Mutating a minibinder against a Ralstonia HTH crp-type domain

The binder covered a surface of the target, an HTH crp-type domain-containing protein from Ralstonia, made of a helical stretch, the loop following it, and a second loop flanked by strands. The 64-residue minibinder met this surface with its first two helices. All structures and binding effects described here were computed rather than measured, and may be mistaken.

Target sequence: MLTAVAETSLSAYHALQMDGQIQPKEQEVLAAFGGKSDVLLTRQEIASKTGMAINSVCGRVKGLLEKGSLQVRSSRISPITRKSQELLGLPVKPQQ

Starting binder sequence: SQEIREIVSYMTNHIRSGEFEEVTPRQFRNLRRLFLRLLSKMSPEQIELYKEFERRFLEHLARQ

Co-folded model of the target and the binder:
């Protein structure tokens, strides 16, 4: 039915919600995405949206990546620093 | 919109931290070029953010 699409998005989201290891600051980071799988943010953008210091964001993102609660979904080059920046998003089913 | 988010987040984070040592003249020139190109799409608050960033960066350079 809608099972494949629902399981792709909702199952990943529900697994994140069932993980009792998500800390309050990590939940703040996750909230920046508004539960939308098409929202991709750099660490810099997460810091700006949440008001957290960039170092705090980096630590929270590290933990969330290790838990599978966030994924690196893409990257881009900053036009300001010329460095690659990872684009983070809520988990989606793996592509091959 | 992505470019505006990049500019705003870059400036906001440096102003918040007060850390301008890592901002190079090249990065500032890149930022200013983007800001000027995007000026017509920016809110008054975002324009004031740029003015504050520029002021803080120039003060930082003067202290070196």

The binder's first helix lay against target residues Gln44, Glu45 and Ala47, reaching Gly51 at one end and Arg76 at the other. Both helices touched the target loop bearing Pro79, Ile80 and Thr81. Every mutation below was in the binder, and each design was built on and compared with the best design so far.

1. Arg16→Gln changed a first-helix residue that hydrogen-bonded to the backbone of target Ala47 and rested against Gly51. The mutation was predicted to weaken binding. Glutamine only grazed Ala47, Gly51 and Met52, probably because it lacked the reach to keep the hydrogen bond.

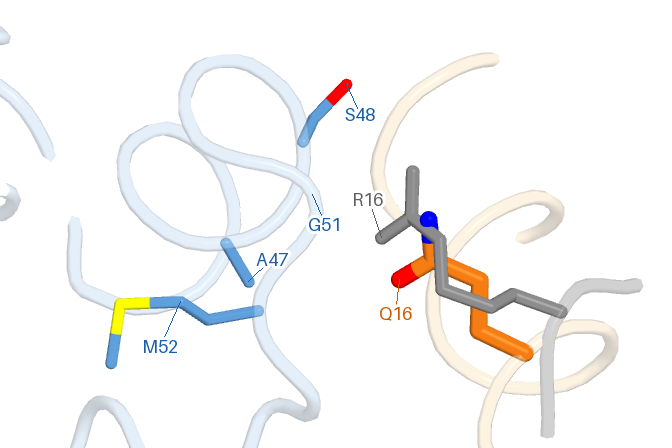
Arg16→Gln near target Ala47, Ser48, Gly51 and Met52, with the old side chain gray, the new one orange and target residues blue. Here and below, any dashes link polar atoms that lie close in one sampled model; a bond that most other predictions lack is treated as absent in the text.

2. Glu6→Arg/Gln27→Lys altered both helices. Glu6 had formed a salt bridge with target Arg76, hydrogen-bonded to Gln44 and Ser78, and touched Pro79, while Gln27 lay against Ile80 and Thr81. The predicted effect was strongly negative, and the binder could not be placed reliably. Repulsion between the new arginine and Arg76 may have contributed, but neither mutation was tried alone.

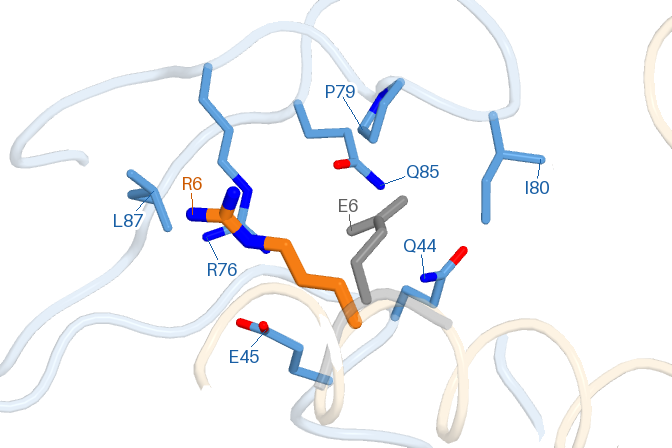
Glu6→Arg, laid onto the earlier design's pose, near target Gln44, Glu45, Arg76 and Pro79.

3. Ser9→Val replaced a first-helix serine that hydrogen-bonded to target Gln44 and touched both it and Glu45. This was predicted to strengthen binding, and became the best design so far. Valine packed against Gln44, Glu45 and Ser48, and binder Leu31 gained contact with Ile80. The added nonpolar packing apparently outweighed the loss of the serine's hydrogen bond, Glu6's backbone bond with Gln44, and Gln2's contact with Arg76.

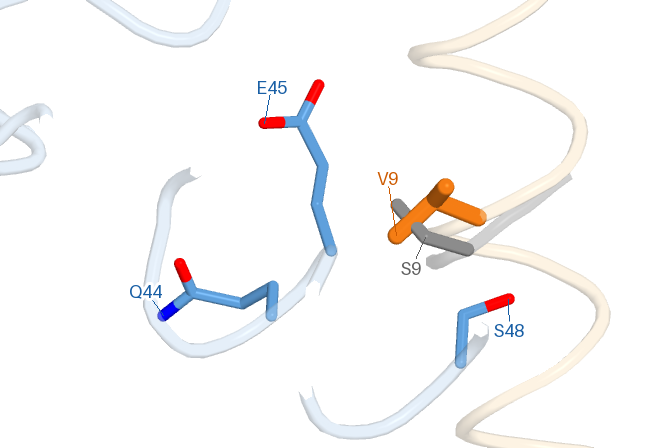
Ser9→Val beside target Gln44, Glu45 and Ser48.

4. Leu34→Ala shortened a second-helix side chain that lay against target Pro79. The predicted effect was negative. Alanine made no lasting contact, and gains elsewhere, by Gln2 with target Arg76 and Arg16 with the Ser48 backbone, did not compensate. Leucine's cover of the nonpolar proline ring seemed to matter.

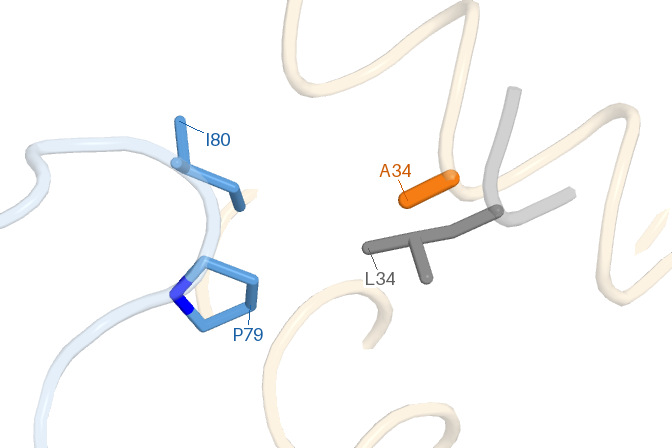
Leu34→Ala beside target Pro79 and Ile80.

5. Arg26→Gln removed a positive charge on the second helix that sat close to target Arg82. Predicted binding was essentially unchanged, and Arg26 was kept. Glutamine made no persistent contact, although binder Arg16 gained a hydrogen bond to the Ser48 backbone. The neighboring like charges had probably cost little.

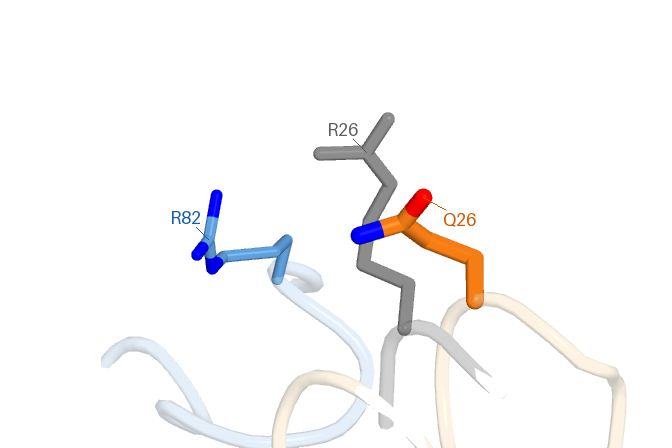
Arg26→Gln near target Arg82.

6. Arg16→Asp/Leu34→Phe changed the residue bonded to the backbone of target Ala47 and the one covering Pro79. Together they were predicted to weaken binding greatly, and no dependable pose emerged. Aspartate is short and cannot normally donate a hydrogen bond to a backbone carbonyl, a plausible liability, although the bulkier phenylalanine could also have contributed.

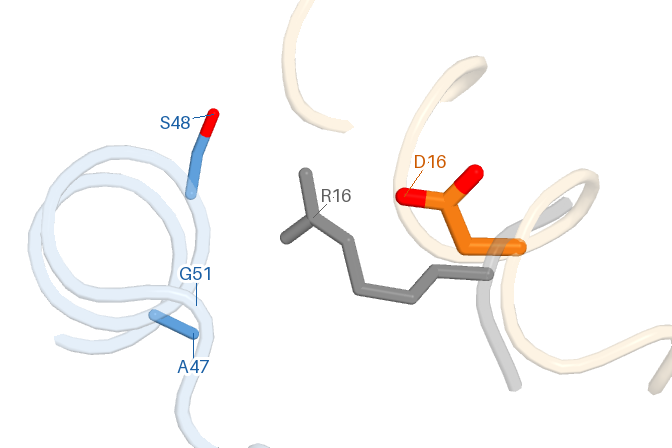
Arg16→Asp near target Ala47, Ser48 and Gly51.

7. Tyr10→Asp/Asn13→Lys put two charges on the first helix, where Tyr10 had rested on target Ile80 and Asn13 had hydrogen-bonded to the backbone of Gln44 and Ser48. The predicted effect was strongly negative, leaving the binder's position uncertain. Aspartate would be a poor partner for isoleucine, and lysine costly to bury against the helix, but their effects could not be separated.

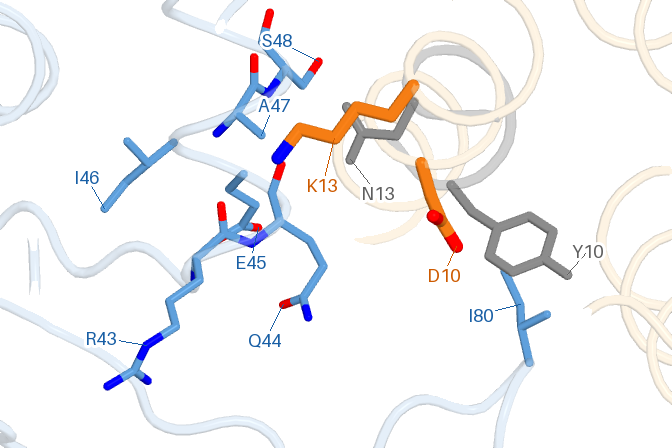
Tyr10→Asp/Asn13→Lys, laid onto the earlier design's pose, near target Gln44, Ala47, Ser48 and Ile80.

8. Val9→Lys/Asn30→His replaced the valine lying on target Gln44, Glu45 and Ser48, and a second-helix asparagine that touched Ile80 and hydrogen-bonded to its backbone. Binding was predicted to weaken sharply, with no trustworthy arrangement of the complex. Either larger side chain might have crowded a close-fitting site.

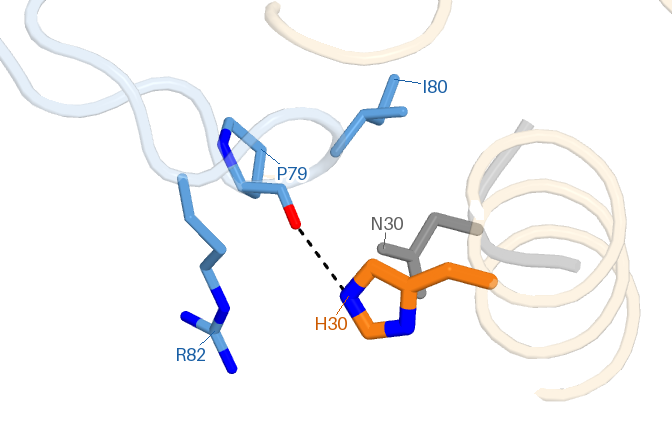
Asn30→His beside target Pro79, Ile80 and Arg82.

9. Glu6→Gln/Asn30→Asp neutralized the salt-bridge partner of target Arg76 and put a charge on the residue bonded to the Ile80 backbone. The predicted effect was strongly negative. Gln6 still touched Arg76 and Pro79, while Asp30 left Ile80 for a salt bridge with Arg82. Losing the hold on Ile80 was a possible cause, though this design did not isolate it.

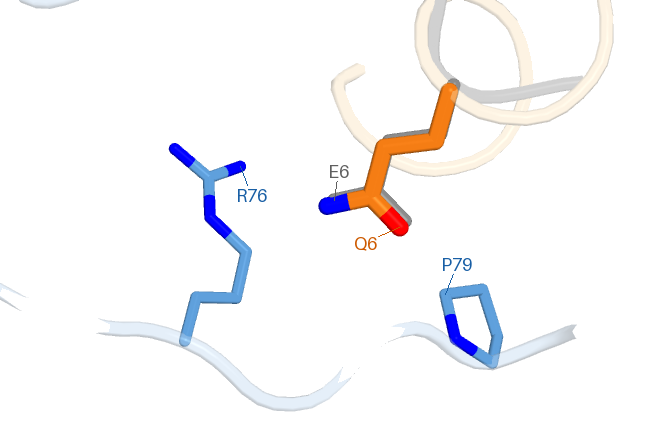
Glu6→Gln beside target Arg76 and Pro79.

10. Glu6→Met gave a nonpolar side chain to the position that paired with target Arg76 and touched Pro79. The predicted effect was neutral, and the mutation was not kept. Methionine packed against both residues, suggesting that the salt bridge was dispensable and making Asn30→Asp the likelier source of the loss in design 9.

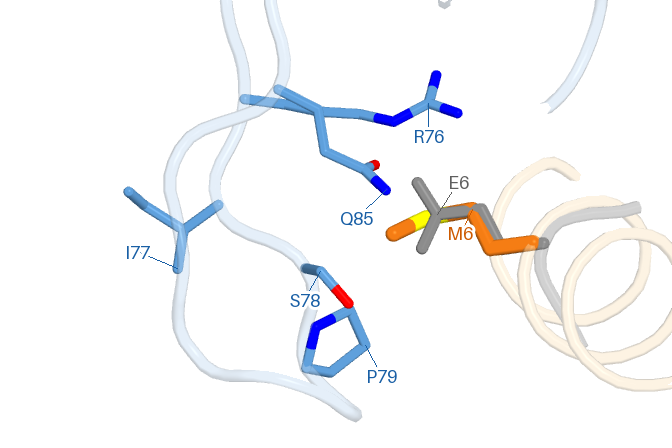
Glu6→Met near target Arg76, Ser78 and Pro79.

11. Leu31→Ala trimmed a second-helix residue that rested on target Ile80. It made little difference to predicted binding, and Leu31 was retained. Alanine only brushed Ile80, so this contact was probably peripheral, with binder Tyr10, Gln27 and Asn30 also covering the isoleucine.

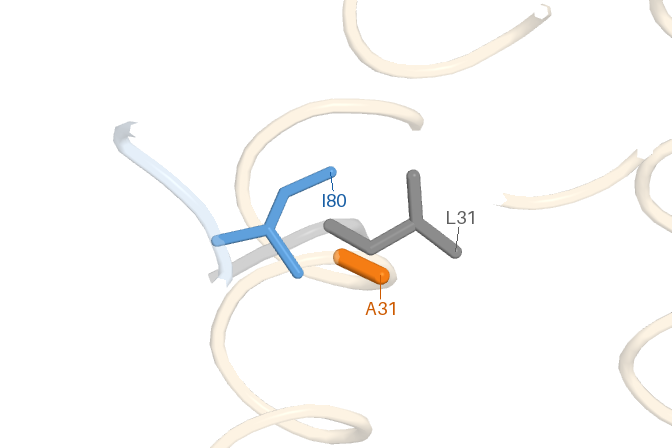
Leu31→Ala beside target Ile80.

12. Arg16→Tyr put an aromatic ring in place of the arginine that bonded to the backbone of target Ala47 and lay against Gly51. The predicted effect was negative. Tyrosine stayed against Gly51 but hydrogen-bonded to that residue's backbone instead. Its uncharged hydroxyl was apparently a poor substitute for arginine's guanidinium group at the end of the target helix.

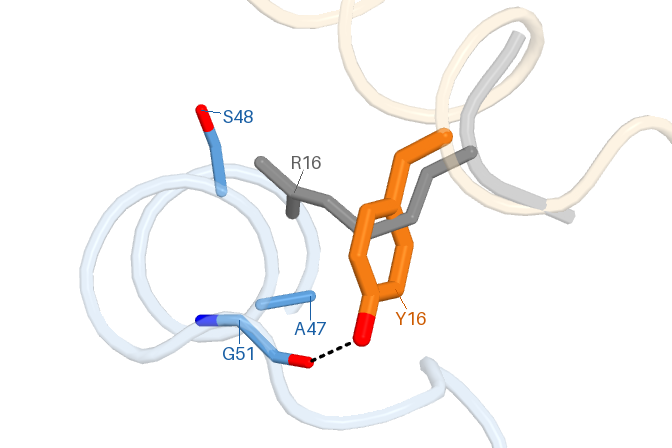
Arg16→Tyr near target Ala47, Ser48 and Gly51.

13. Glu6→Thr placed a small, branched residue where glutamate paired with target Arg76 and touched Pro79. It was predicted to strengthen binding, and the design, now carrying Thr6 and Val9, became the best so far. Threonine kept only the Pro79 contact. A compact side chain may have fitted better than glutamate or methionine, but the contacts alone did not explain the gain.

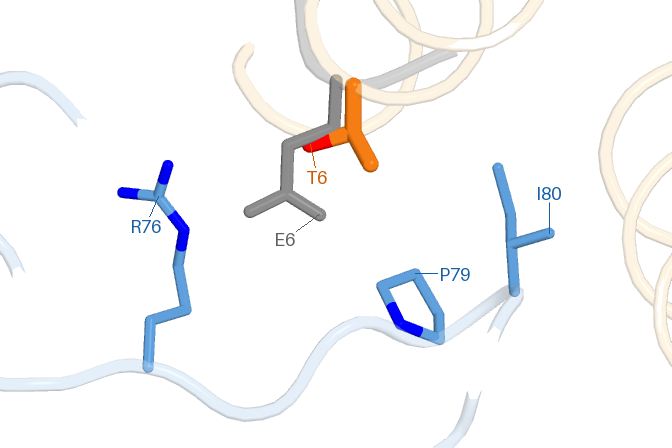
Glu6→Thr near target Arg76, Pro79 and Ile80.

14. Asn13→His/Gln27→His replaced the asparagine bonded to the backbone of target Gln44 and Ser48, and the glutamine against Ile80 and Thr81. The pair was predicted to weaken binding markedly. His27 kept the old contacts, whereas His13 lost the hydrogen bonds and lay against Gln44 and Ile54; binder Arg16 also lost contact with Gly51. This pointed toward position 13, without proving it responsible.

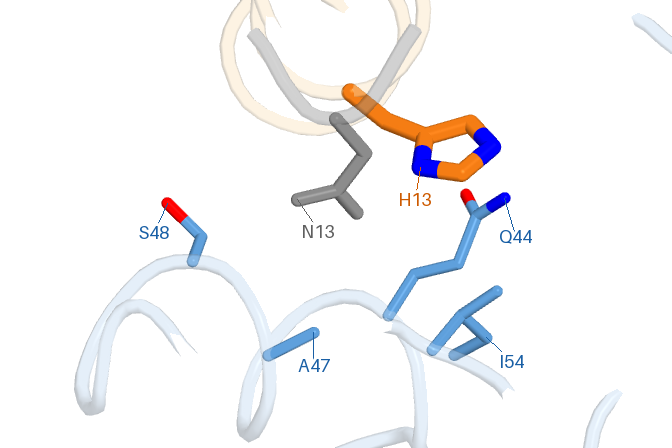
Asn13→His near target Gln44, Ala47, Ser48 and Ile54.

15. Asn13→Glu changed the same asparagine alone, which had touched target Ser48 as well as bonding to the helix backbone. The predicted effect was strongly negative. Glutamate lost those interactions and touched only Ile54. Its carboxylate could not donate hydrogen bonds to backbone carbonyls and was probably unfavorable to bury there.

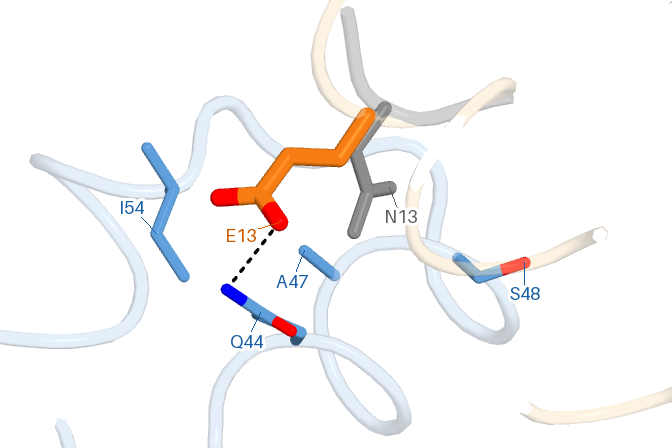
Asn13→Glu near target Gln44, Ala47, Ser48 and Ile54.

16. Arg5→Gln/Asn13→Leu changed two first-helix residues, one in a salt bridge with target Glu45 and the other bonded to the backbone of Gln44 and Ser48. The predicted effect was positive, and both were carried into the new best design so far. Gln5 hydrogen-bonded to Glu45, and Leu13 packed against Gln44, Ala47 and Ser48. Nonpolar packing may have replaced asparagine's hydrogen bonds in a way that histidine and glutamate could not, although the gain belonged to the pair.

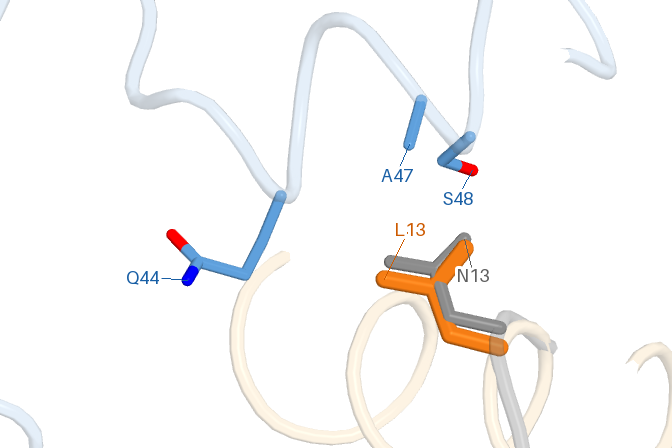
Asn13→Leu beside target Gln44, Ala47 and Ser48.

17. Arg16→Lys kept the charge of a residue that by then hydrogen-bonded to the backbone of target Ala47, Ser48 and Met52 and rested on Gly51. Binding was predicted to weaken greatly. Lysine bonded only to the Gly51 backbone, while binder Gln2 lost contact with Arg76 and Leu13 with Ser48. Charge alone seemed insufficient; arginine's broad guanidinium group could probably span carbonyls that the substitutes could not.

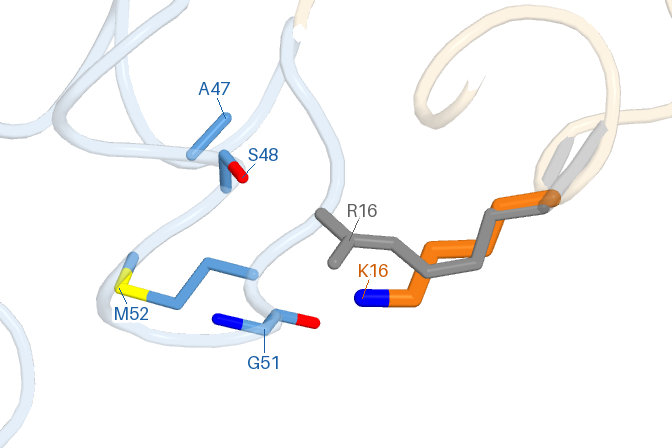
Arg16→Lys near target Ala47, Ser48, Gly51 and Met52.

The best design overall was design 16, carrying Arg5→Gln/Glu6→Thr/Ser9→Val/Asn13→Leu. It was predicted to bind far more strongly than the starting binder, with a confidently modelled interface.

Final binder sequence: SQEIQTIVVYMTLHIRSGEFEEVTPRQFRNLRRLFLRLLSKMSPEQIELYKEFERRFLEHLARQ

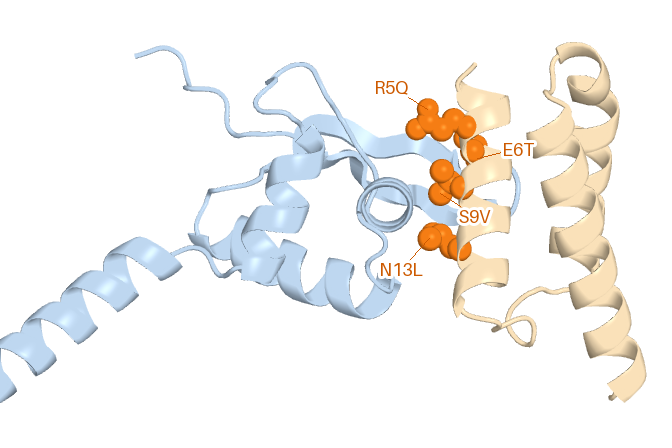
The final complex, with the target pale blue, the binder pale orange and the side chains that differ from the start as orange spheres.

Against the target helix, the predictions favored nonpolar side chains of modest size: valine at binder position 9 and, together with Gln5 bonded to target Glu45, leucine at 13. They favored arginine at 16, engaging the backbone where that helix ended. Around the target's Pro79 and Ile80, they favored threonine at binder position 6 and leucine at 34. Binder Tyr10, Gln27 and Asn30 also covered Ile80, but were changed only in pairs, so the case for keeping each was less certain. Positions 26 and 31 tolerated the substitutions tried.

The predictions argued against replacing Arg16, even with lysine, shortening Leu34 to alanine, or placing glutamate at 13. Paired mutations that put a charge at 9, 10, 13 or 30 also fared badly. Overall, they favored close packing and hydrogen bonds to the target backbone over salt bridges to its charged side chains.